User: The target is a TIGR00288 family protein from Pseudonocardiaceae.

Target sequence: MDHARRRAAVVTTDESAELAESEAVRMVRAAEARRSPWSREIGSRGEQVALLIDFENLVLGASASLPDRAEPVPAKALTWLCRAYGSTTIRRAYADWADQRFGRYQQALERDGVDLVQIGHGPSRKNGADIRMTVDAMETLIIHPSVEAFVLVSGDSDFSPLVSKLREFGKHVIGVGAETAASARLVAVCSEYKLFLRTNSCPC

Starting binder sequence: RKKVINILFLQIHELYHILSSMDPKAGELFKKLKEKYFGSGDSENLSDEEIFEKFREMLKEFLKEFEEMLEEEEQ

In silico complex, binder last:
């Protein structure tokens, strides 16, 4: 007799949150218990980190909150953040580098060892960076299990399902983004979320 | 071996759902390519390395075809 089928079948009262959350939480815990114990102790063990930068989101978010800046966030700061979680083995930035809003940063990123991934766009299509980053993150999850931490630089809530799945498989997910661009839903699903906004809270 | 392929199929299934939630056309393309690369059952006789290479090939083809699909939609 299938235990999961029995549980789902017998719940008839308002399945509002409690039972569904309890079942999901138990299933996730069981999966995490079978995986590495690294999910809570990262950084002191030489674990590997993947840094994935939604660079268009980063630049456009910084422009909205930081007037007249030459650099949205230096790649060195992102790389330095990653060292708290382990050795960074994947460093990728995703943008249409032919667009001058983003292409002017190519040399700085390359100098800091960041691989540039070209994202092509149709004239009125939303960019494909989130699809490409999702594919790259899931490839890393599957093929490079020694990567225990993912640093995802984006505020876009479209990444929330990816983040949830990485965490279900025991990975530590650190989001990084501008305060004005960080979606509350994405912030809620990350293991940690770091805001890189300087000051901030503008009194406006 | 067979544990690797079972884990891979679980994770491929999850990737399909994530992609579909982001763009239904991405989901449909991914499903088509999953069937092309893994639909015959021949993968059960492959080594772990061969399975991962097959998966990488599928992902490369997905990314290429999805970018072409976006360009075609612009007209």
């Amino acid at each position: 007799m299938d235990h999961a089928r029995r549980r789902a079948a017998v719940v008839t009262t308002d399945e509002s949150a409690e039972l569904a959350e309890s079942e999901a939480v138990r299933m996730v815990r069981a999966a995490e218990a079978r995986r590495s114990p690294w999910s809570r102790e990262i950084g002191s063990r030489g674990e590997q980190v993947a840094l994935l930068i939604d660079f268009e989101n980063l630049v456009l978010g910084a422009s909205a909150s930081l007037p007249d800046r030459a650099e949205p966030v230096p790649a060195k700061a992102l790389t330095w953040l990653c060292r708290a979680y382990g050795s960074t083995t994947i460093r990728r930035a995703y943008a249409d580098w032919a667009d001058q809003r983003f292409g002017r940063y190519q040399q700085a990123l390359e100098r800091d060892g960041v691989d540039l991934v070209q994202i092509g766009h149709g004239p009125s299509r939303k960019n494909g960076a989130d699809i490409r980053m999702t594919v790259d993150a899931m490839e890393t999850l599957i093929i490079h299990p020694s990567v225990e931490a993912f640093v995802l630089v984006s505020g876009d809530s479209d990444f929330s399902p990816l983040v949830s799945k990485l965490r279900e498989f025991g990975k530590h997910v650190i989001g990084v983004g501008a305060e004005t661009a960080a979606s509350a839903r994405l912030v809620a699903v990350c293991s940690e979320y770091k805001l890189f906004l300087r000051t901030n809270s503008c009194p406006c | 071996r067979k544990k690797v392929i079972n884990i891979l199929f679980l994770q491929i299934h999850e990737l399909y759902h994530i992609l579909s939630s982001m763009d239904p056309k991405a989901g449909e393309l991914f499903k088509k390519l999953k069937e092309k690369y893994f639909g015959s059952g021949d993968s059960e006789n492959l080594s772990d390395e061969e399975i991962f290479e097959k998966f990488r090939e599928m992902l490369k083809e997905f990314l290429k075809e999805f970018e072409e699909m976006l360009e075609e939609e612009e007209q």

Model: Every structure and outcome discussed here is computed rather than measured.

User: The first step makes D23W and F66I in the binder. D23, in a loop, forms a salt bridge with the target's R125, and F66, in helix 3, rests against the target's I131. What happens?

Model: The pair is predicted to weaken binding, so the starting sequence remains the working design. W23 reaches I131, but the salt bridge is gone and the smaller I66 loses steady touch with the target. Either loss could be responsible.

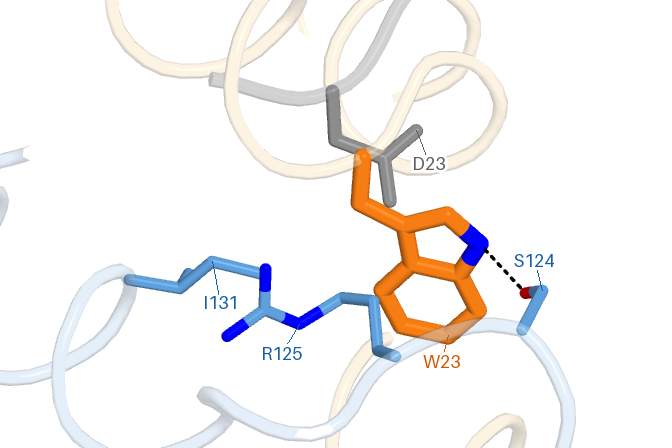
D23W near the target's S124, R125 and I131, with the old side chain gray, the new one orange and target residues blue. In every panel, a dashed line is a polar contact in that particular model; only those that persist from model to model count as bonds in the text.

User: What about F62Q with L63N? In helix 3, F62 contacts the target's I131 and V135, and L63 its R132 and V135.

Model: This variant is expected to be a much weaker binder and is dropped. It has no reliable placement on the target. Polar amides probably make poor partners for the hydrophobic I131 and V135.

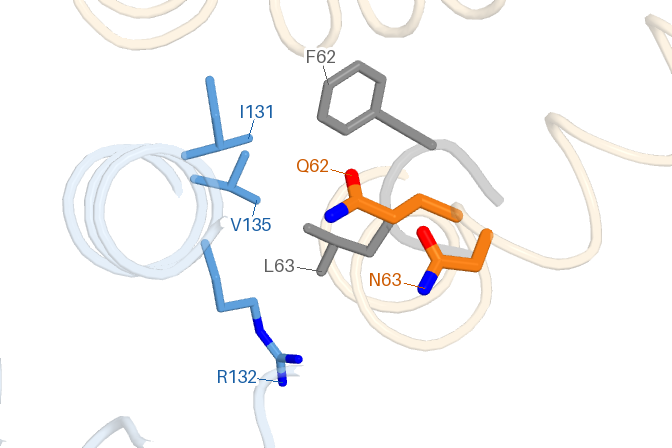
F62Q and L63N laid onto the earlier design's pose, beside the target's I131, R132 and V135.

User: Next come E14R and F55K. E14, in helix 1, forms a salt bridge with the target's K165, while F55, in helix 3, lies against its I142 and I143.

Model: Binding is predicted to weaken sharply, and neither edit stays. The binding arrangement becomes uncertain. R14 would bring positive charge toward K165, and K55 would put a charge on a hydrophobic patch, so both are plausible causes.

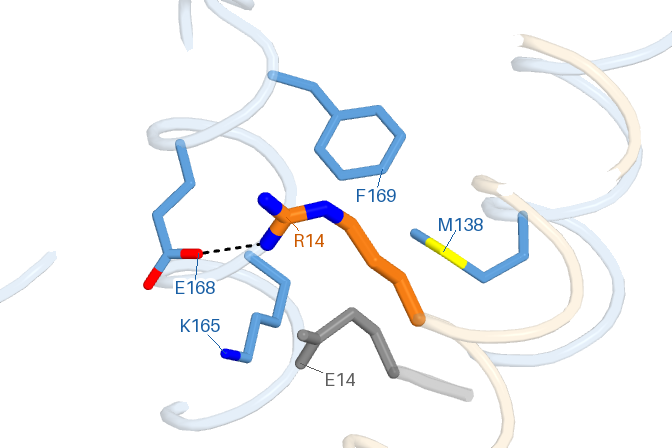
E14R with the target's M138, K165, E168 and F169.

User: And I18Y with R56M? I18, in helix 1, touches the target's T134, P161 and K165. R56, in helix 3, pairs with its E139 and contacts I143.

Model: A far weaker binder is expected, so the working design stands. With no dependable model of the complex, I can only infer that tyrosine may crowd the space isoleucine fills, while methionine cannot keep the salt bridge.

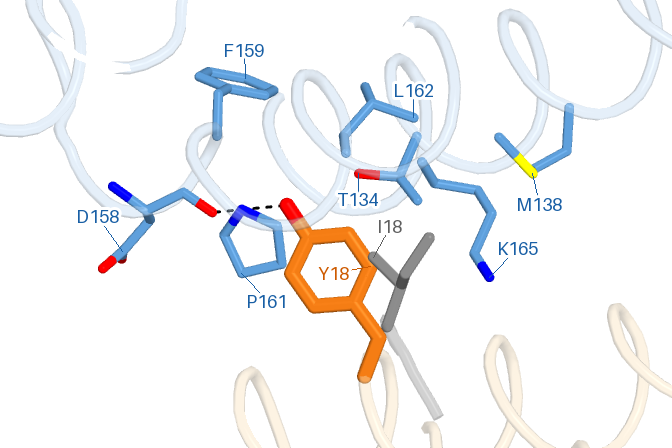
I18Y among the target's T134, M138, D158, P161, L162 and K165.

User: Suppose R56L replaces that same arginine, together with Q11F. Q11, in helix 1, sits against the target's I142 and F169.

Model: These edits are predicted to weaken binding and are set aside. F11 keeps the glutamine's contacts and adds the target's L141. L56 touches E139 and I143 but offers no charge, and the binder's E74 leaves the target's G122. The added hydrophobic contact may not make up for those losses.

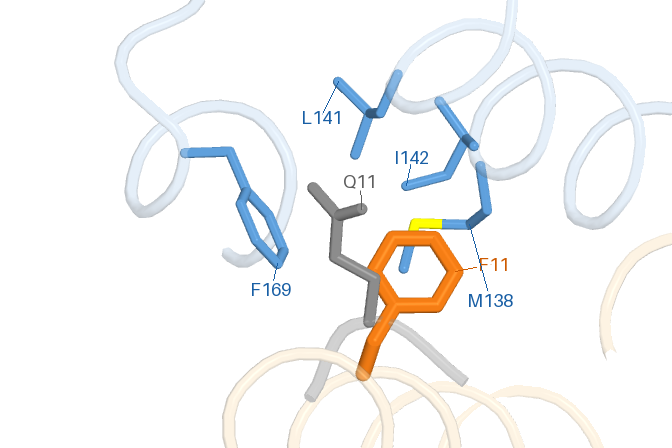
Q11F beside the target's M138, L141, I142 and F169.

User: How does R56Y fare with L70E? R56 still has its E139 and I143 contacts, and L70, further along helix 3, only brushes the target's G122 and R125.

Model: The expected result is a weaker binder, so nothing carries forward. Y56 touches E139 but gives up I143 and the salt bridge. E70 merely skims the target's K126, N127 and G128, apparently offering little in return.

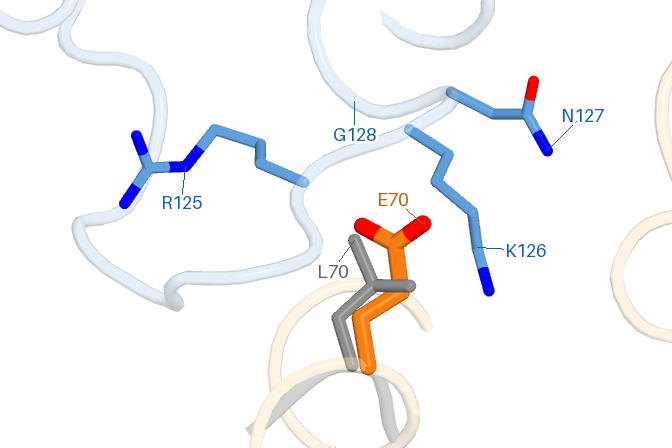
L70E near the target's R125, K126, N127 and G128.

User: Now take R56I and L63E, replacing the arginine at the target's E139 and I143 and the leucine at its R132 and V135.

Model: Together they are predicted to weaken binding, and both are discarded. I56 touches E139 and I143 without a salt bridge. E63 keeps the leucine's contacts and pairs with R132, but also approaches the target's negative D136. Elsewhere, the binder's E67 pairs with R132, and its M22 gains a backbone hydrogen bond to the target's N127. Charge repulsion or the missing arginine may outweigh these gains. Each replacement of R56 so far accompanies a predicted loss, though always alongside another edit.

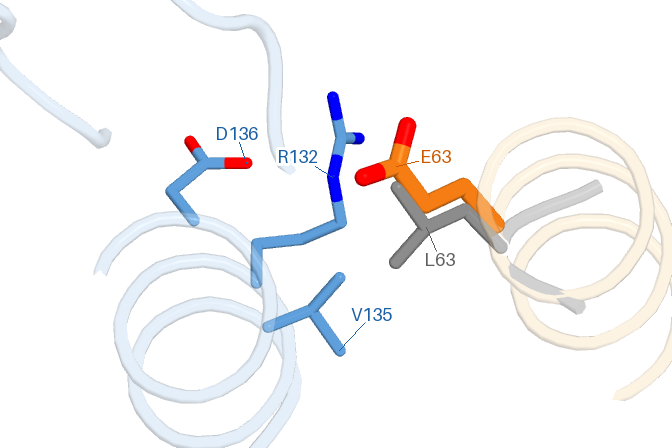
L63E with the target's R132, V135 and D136.

User: What do L15G and M22N do? Both are in helix 1, L15 against the target's M138 and M22 against its D130, I131, T134 and F159.

Model: They are predicted to weaken binding greatly and are not kept. The binder has no well-defined position on the target. Glycine removes a hydrophobic side chain and can loosen a helix, while asparagine is shorter and more polar than methionine, so the helix probably loses its fit.

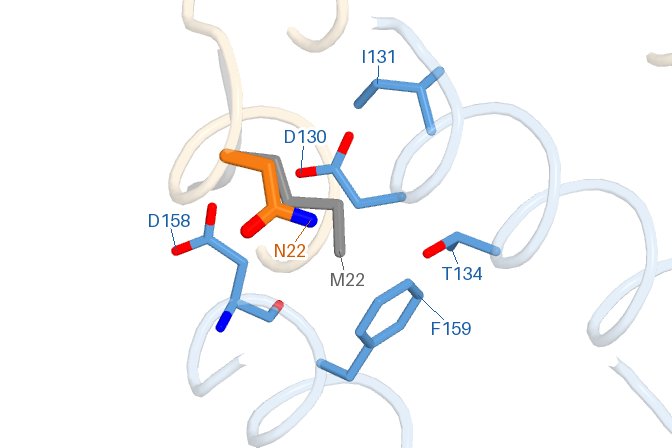
M22N among the target's D130, I131, T134, D158 and F159.

User: Back in helix 3, consider L59Q and F62I. L59 meets the target's V135 and E139, and F62 its I131 and V135.

Model: This pair is expected to give a much weaker binder, leaving the working design unchanged. Its placement is too uncertain to read contacts from. Cover over V135 probably suffers, since glutamine is polar and isoleucine lacks the ring's reach.

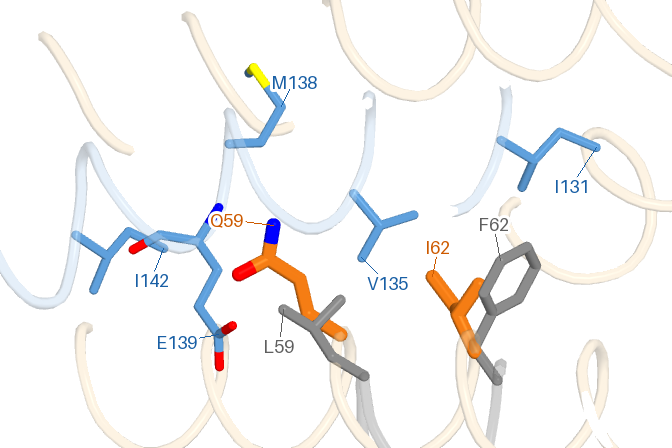
L59Q and F62I facing the target's I131, V135, M138, E139 and I142.

User: What about L10Y and Y16W in helix 1? Neither old residue touches the target consistently.

Model: The edits are predicted to strengthen binding, and both enter the working design. Y10 lies against the target's F169 and hydrogen-bonds to its E168, a good match for a ring tipped with a hydroxyl. W16 makes no lasting contact. That points toward Y10, although the edits are not tested separately.

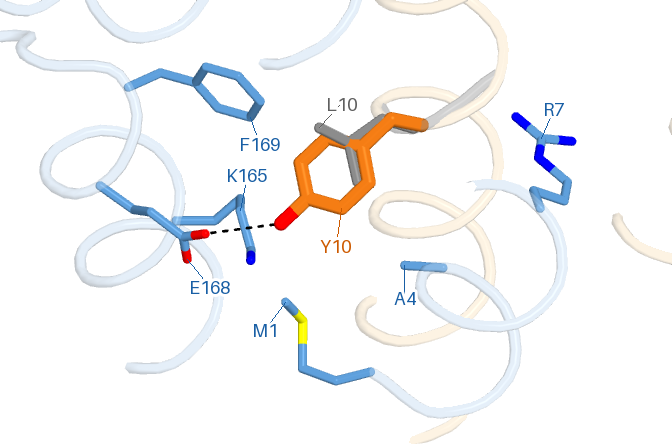
L10Y with the target's K165, E168 and F169, the old binder laid onto the new pose.

User: Then come H17F and E73D. H17, in helix 1, has no regular target contact, and E73, near the end of helix 3, now grazes the target's P123 and S124.

Model: Predicted binding is about the same, so neither is adopted. F17 stays off the interface and D73 only brushes the target's S124 and K126, which may explain the lack of effect.

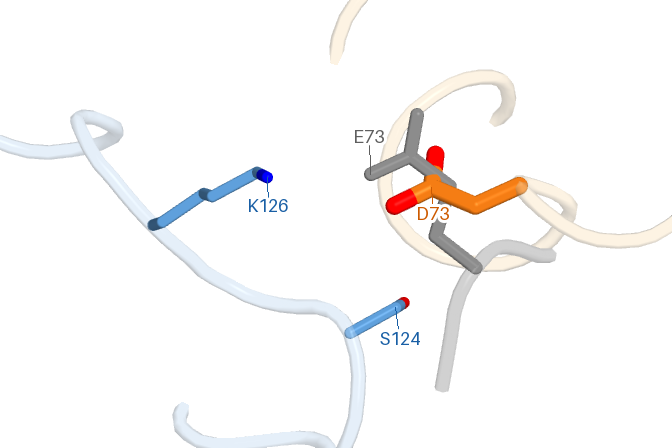
E73D near the target's S124 and K126, the old binder laid onto the new pose.

User: And E73Q with K34Y? E73 has that light touch on P123 and S124, while K34, in helix 2, does not engage the target.

Model: This one is expected to be a stronger binder and becomes the working design. Y34 stays clear of the target, and Q73 just grazes P123. Elsewhere, the binder's E14 gains contact with the target's F169, and its I18 with M138. The binder may settle differently, but the edited residues' own contacts do not explain the gain.

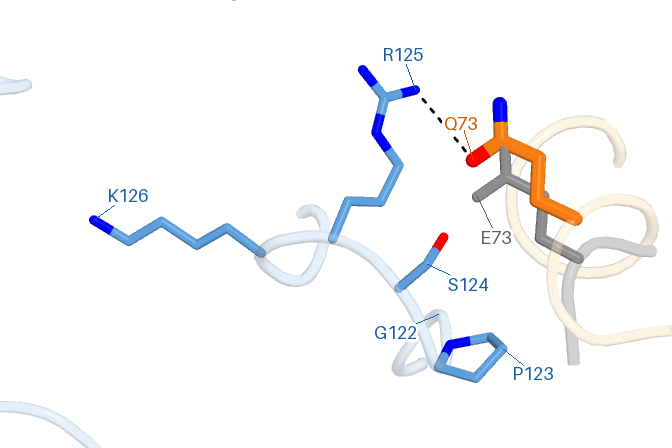
E73Q beside the target's G122, P123, S124, R125 and K126.

User: How about L15F and L63H? L15 touches the target's M138, and L63 its R132 and V135.

Model: Little change in binding is predicted, and the working design keeps both leucines. F15 spreads across the target's M138, L141, L162, K165 and F169, while H63 keeps the old contacts and hydrogen-bonds to R132. However, the binder's I18 trades T134 and M138 for P161, its Q11 loses L141, and its E14 nears the target's like-charged E168. Gains and losses may cancel.

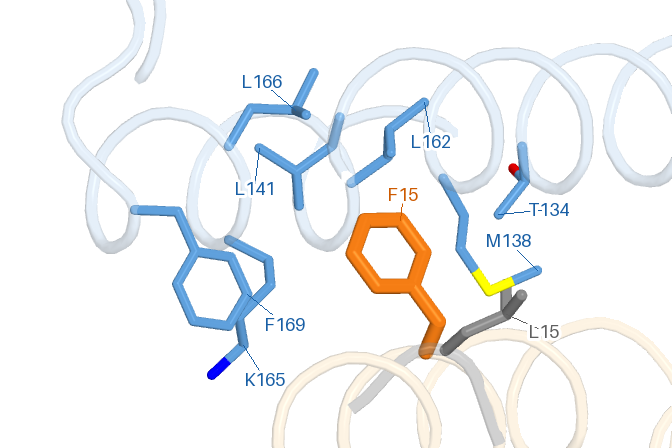
L15F among the target's T134, M138, L141, L162, K165, L166 and F169.

User: What follows from I12Y and D23G? I12, in helix 1, lightly touches the target's I142, and D23, in the loop, now only skims its I131.

Model: A large weakening of binding is predicted, so both are rejected. No trustworthy arrangement of the complex emerges, and such faint original contacts do not explain why. Tyrosine might crowd the binder's own packing, or glycine might loosen the loop.

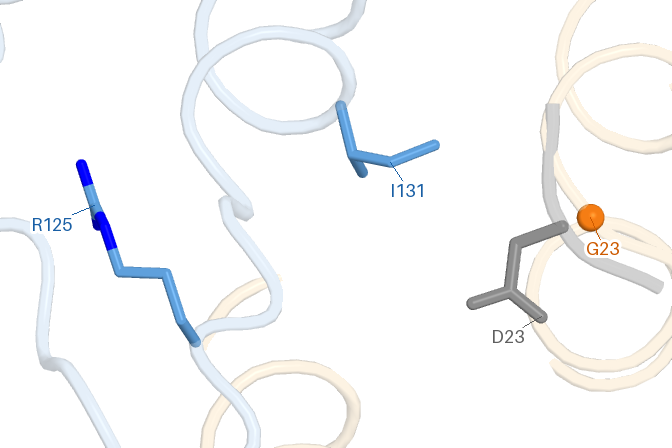
D23G near the target's R125 and I131.

User: Consider I7M and E74D. I7, in helix 1, makes no consistent target contact, and E74, at the end of helix 3, lies along the target's H121, G122 and P123.

Model: They are predicted to strengthen binding, and both join the working design. M7 reaches the target's F169. D74 touches G122, hydrogen-bonds to the side chain and backbone of S124, and forms a salt bridge with R125. The binder's E67 also pairs with R125, its M22 gains a backbone hydrogen bond to N127, and its F52 meets I142, though I18 loses M138. The shorter acid seems to suit this polar loop, but M7 may contribute too.

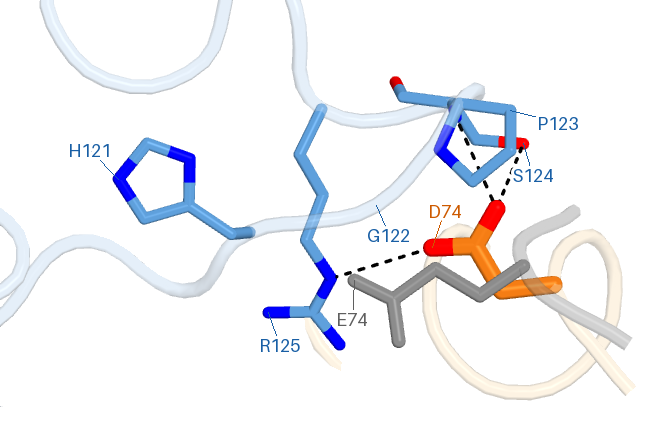
E74D along the target's H121, G122, P123, S124 and R125.

User: Which design comes out best overall?

Model: The one carrying I7M, L10Y, Y16W, K34Y, E73Q and E74D. It is expected to be a much stronger binder than the start, and its interface is modelled with confidence.

Final binder sequence: RKKVINMLFYQIHELWHILSSMDPKAGELFKKLYEKYFGSGDSENLSDEEIFEKFREMLKEFLKEFEEMLEEQDQ

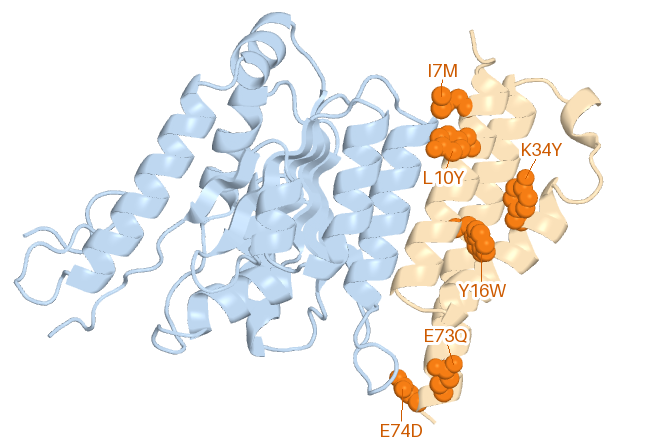
The whole final complex, with the target pale blue, the binder pale orange and side chains that differ from the start as orange spheres.

User: So what does this target want from a binder?

Model: The predictions favor hydrophobic side chains along the target's I131, T134, V135, M138, I142 and I143. The binder supplies L15, I18, L19 and M22 from helix 1, and F52, F55, L59, F62, L63 and F66 from helix 3. Positions 15 and 63 tolerate phenylalanine and histidine together.

At one edge, they favor the binder's M7, Y10 and Q11 around the target's F169, with a hydroxyl for E168 and the acidic E14 for K165. At the other, they favor polar partners for the target's loop: the binder's Q73 and D74 hydrogen-bond to S124, and its E67, E71 and D74 pair with R125. R56 looks worth keeping, although in the final model it touches I143 without its earlier salt bridge.

Because the edits come in pairs, these preferences are inferences. The predictions argue against making the central hydrophobic residues smaller or strongly polar, adding bulk at binder positions 12 or 18, replacing D23, and placing like charges near the target's K165 or D136.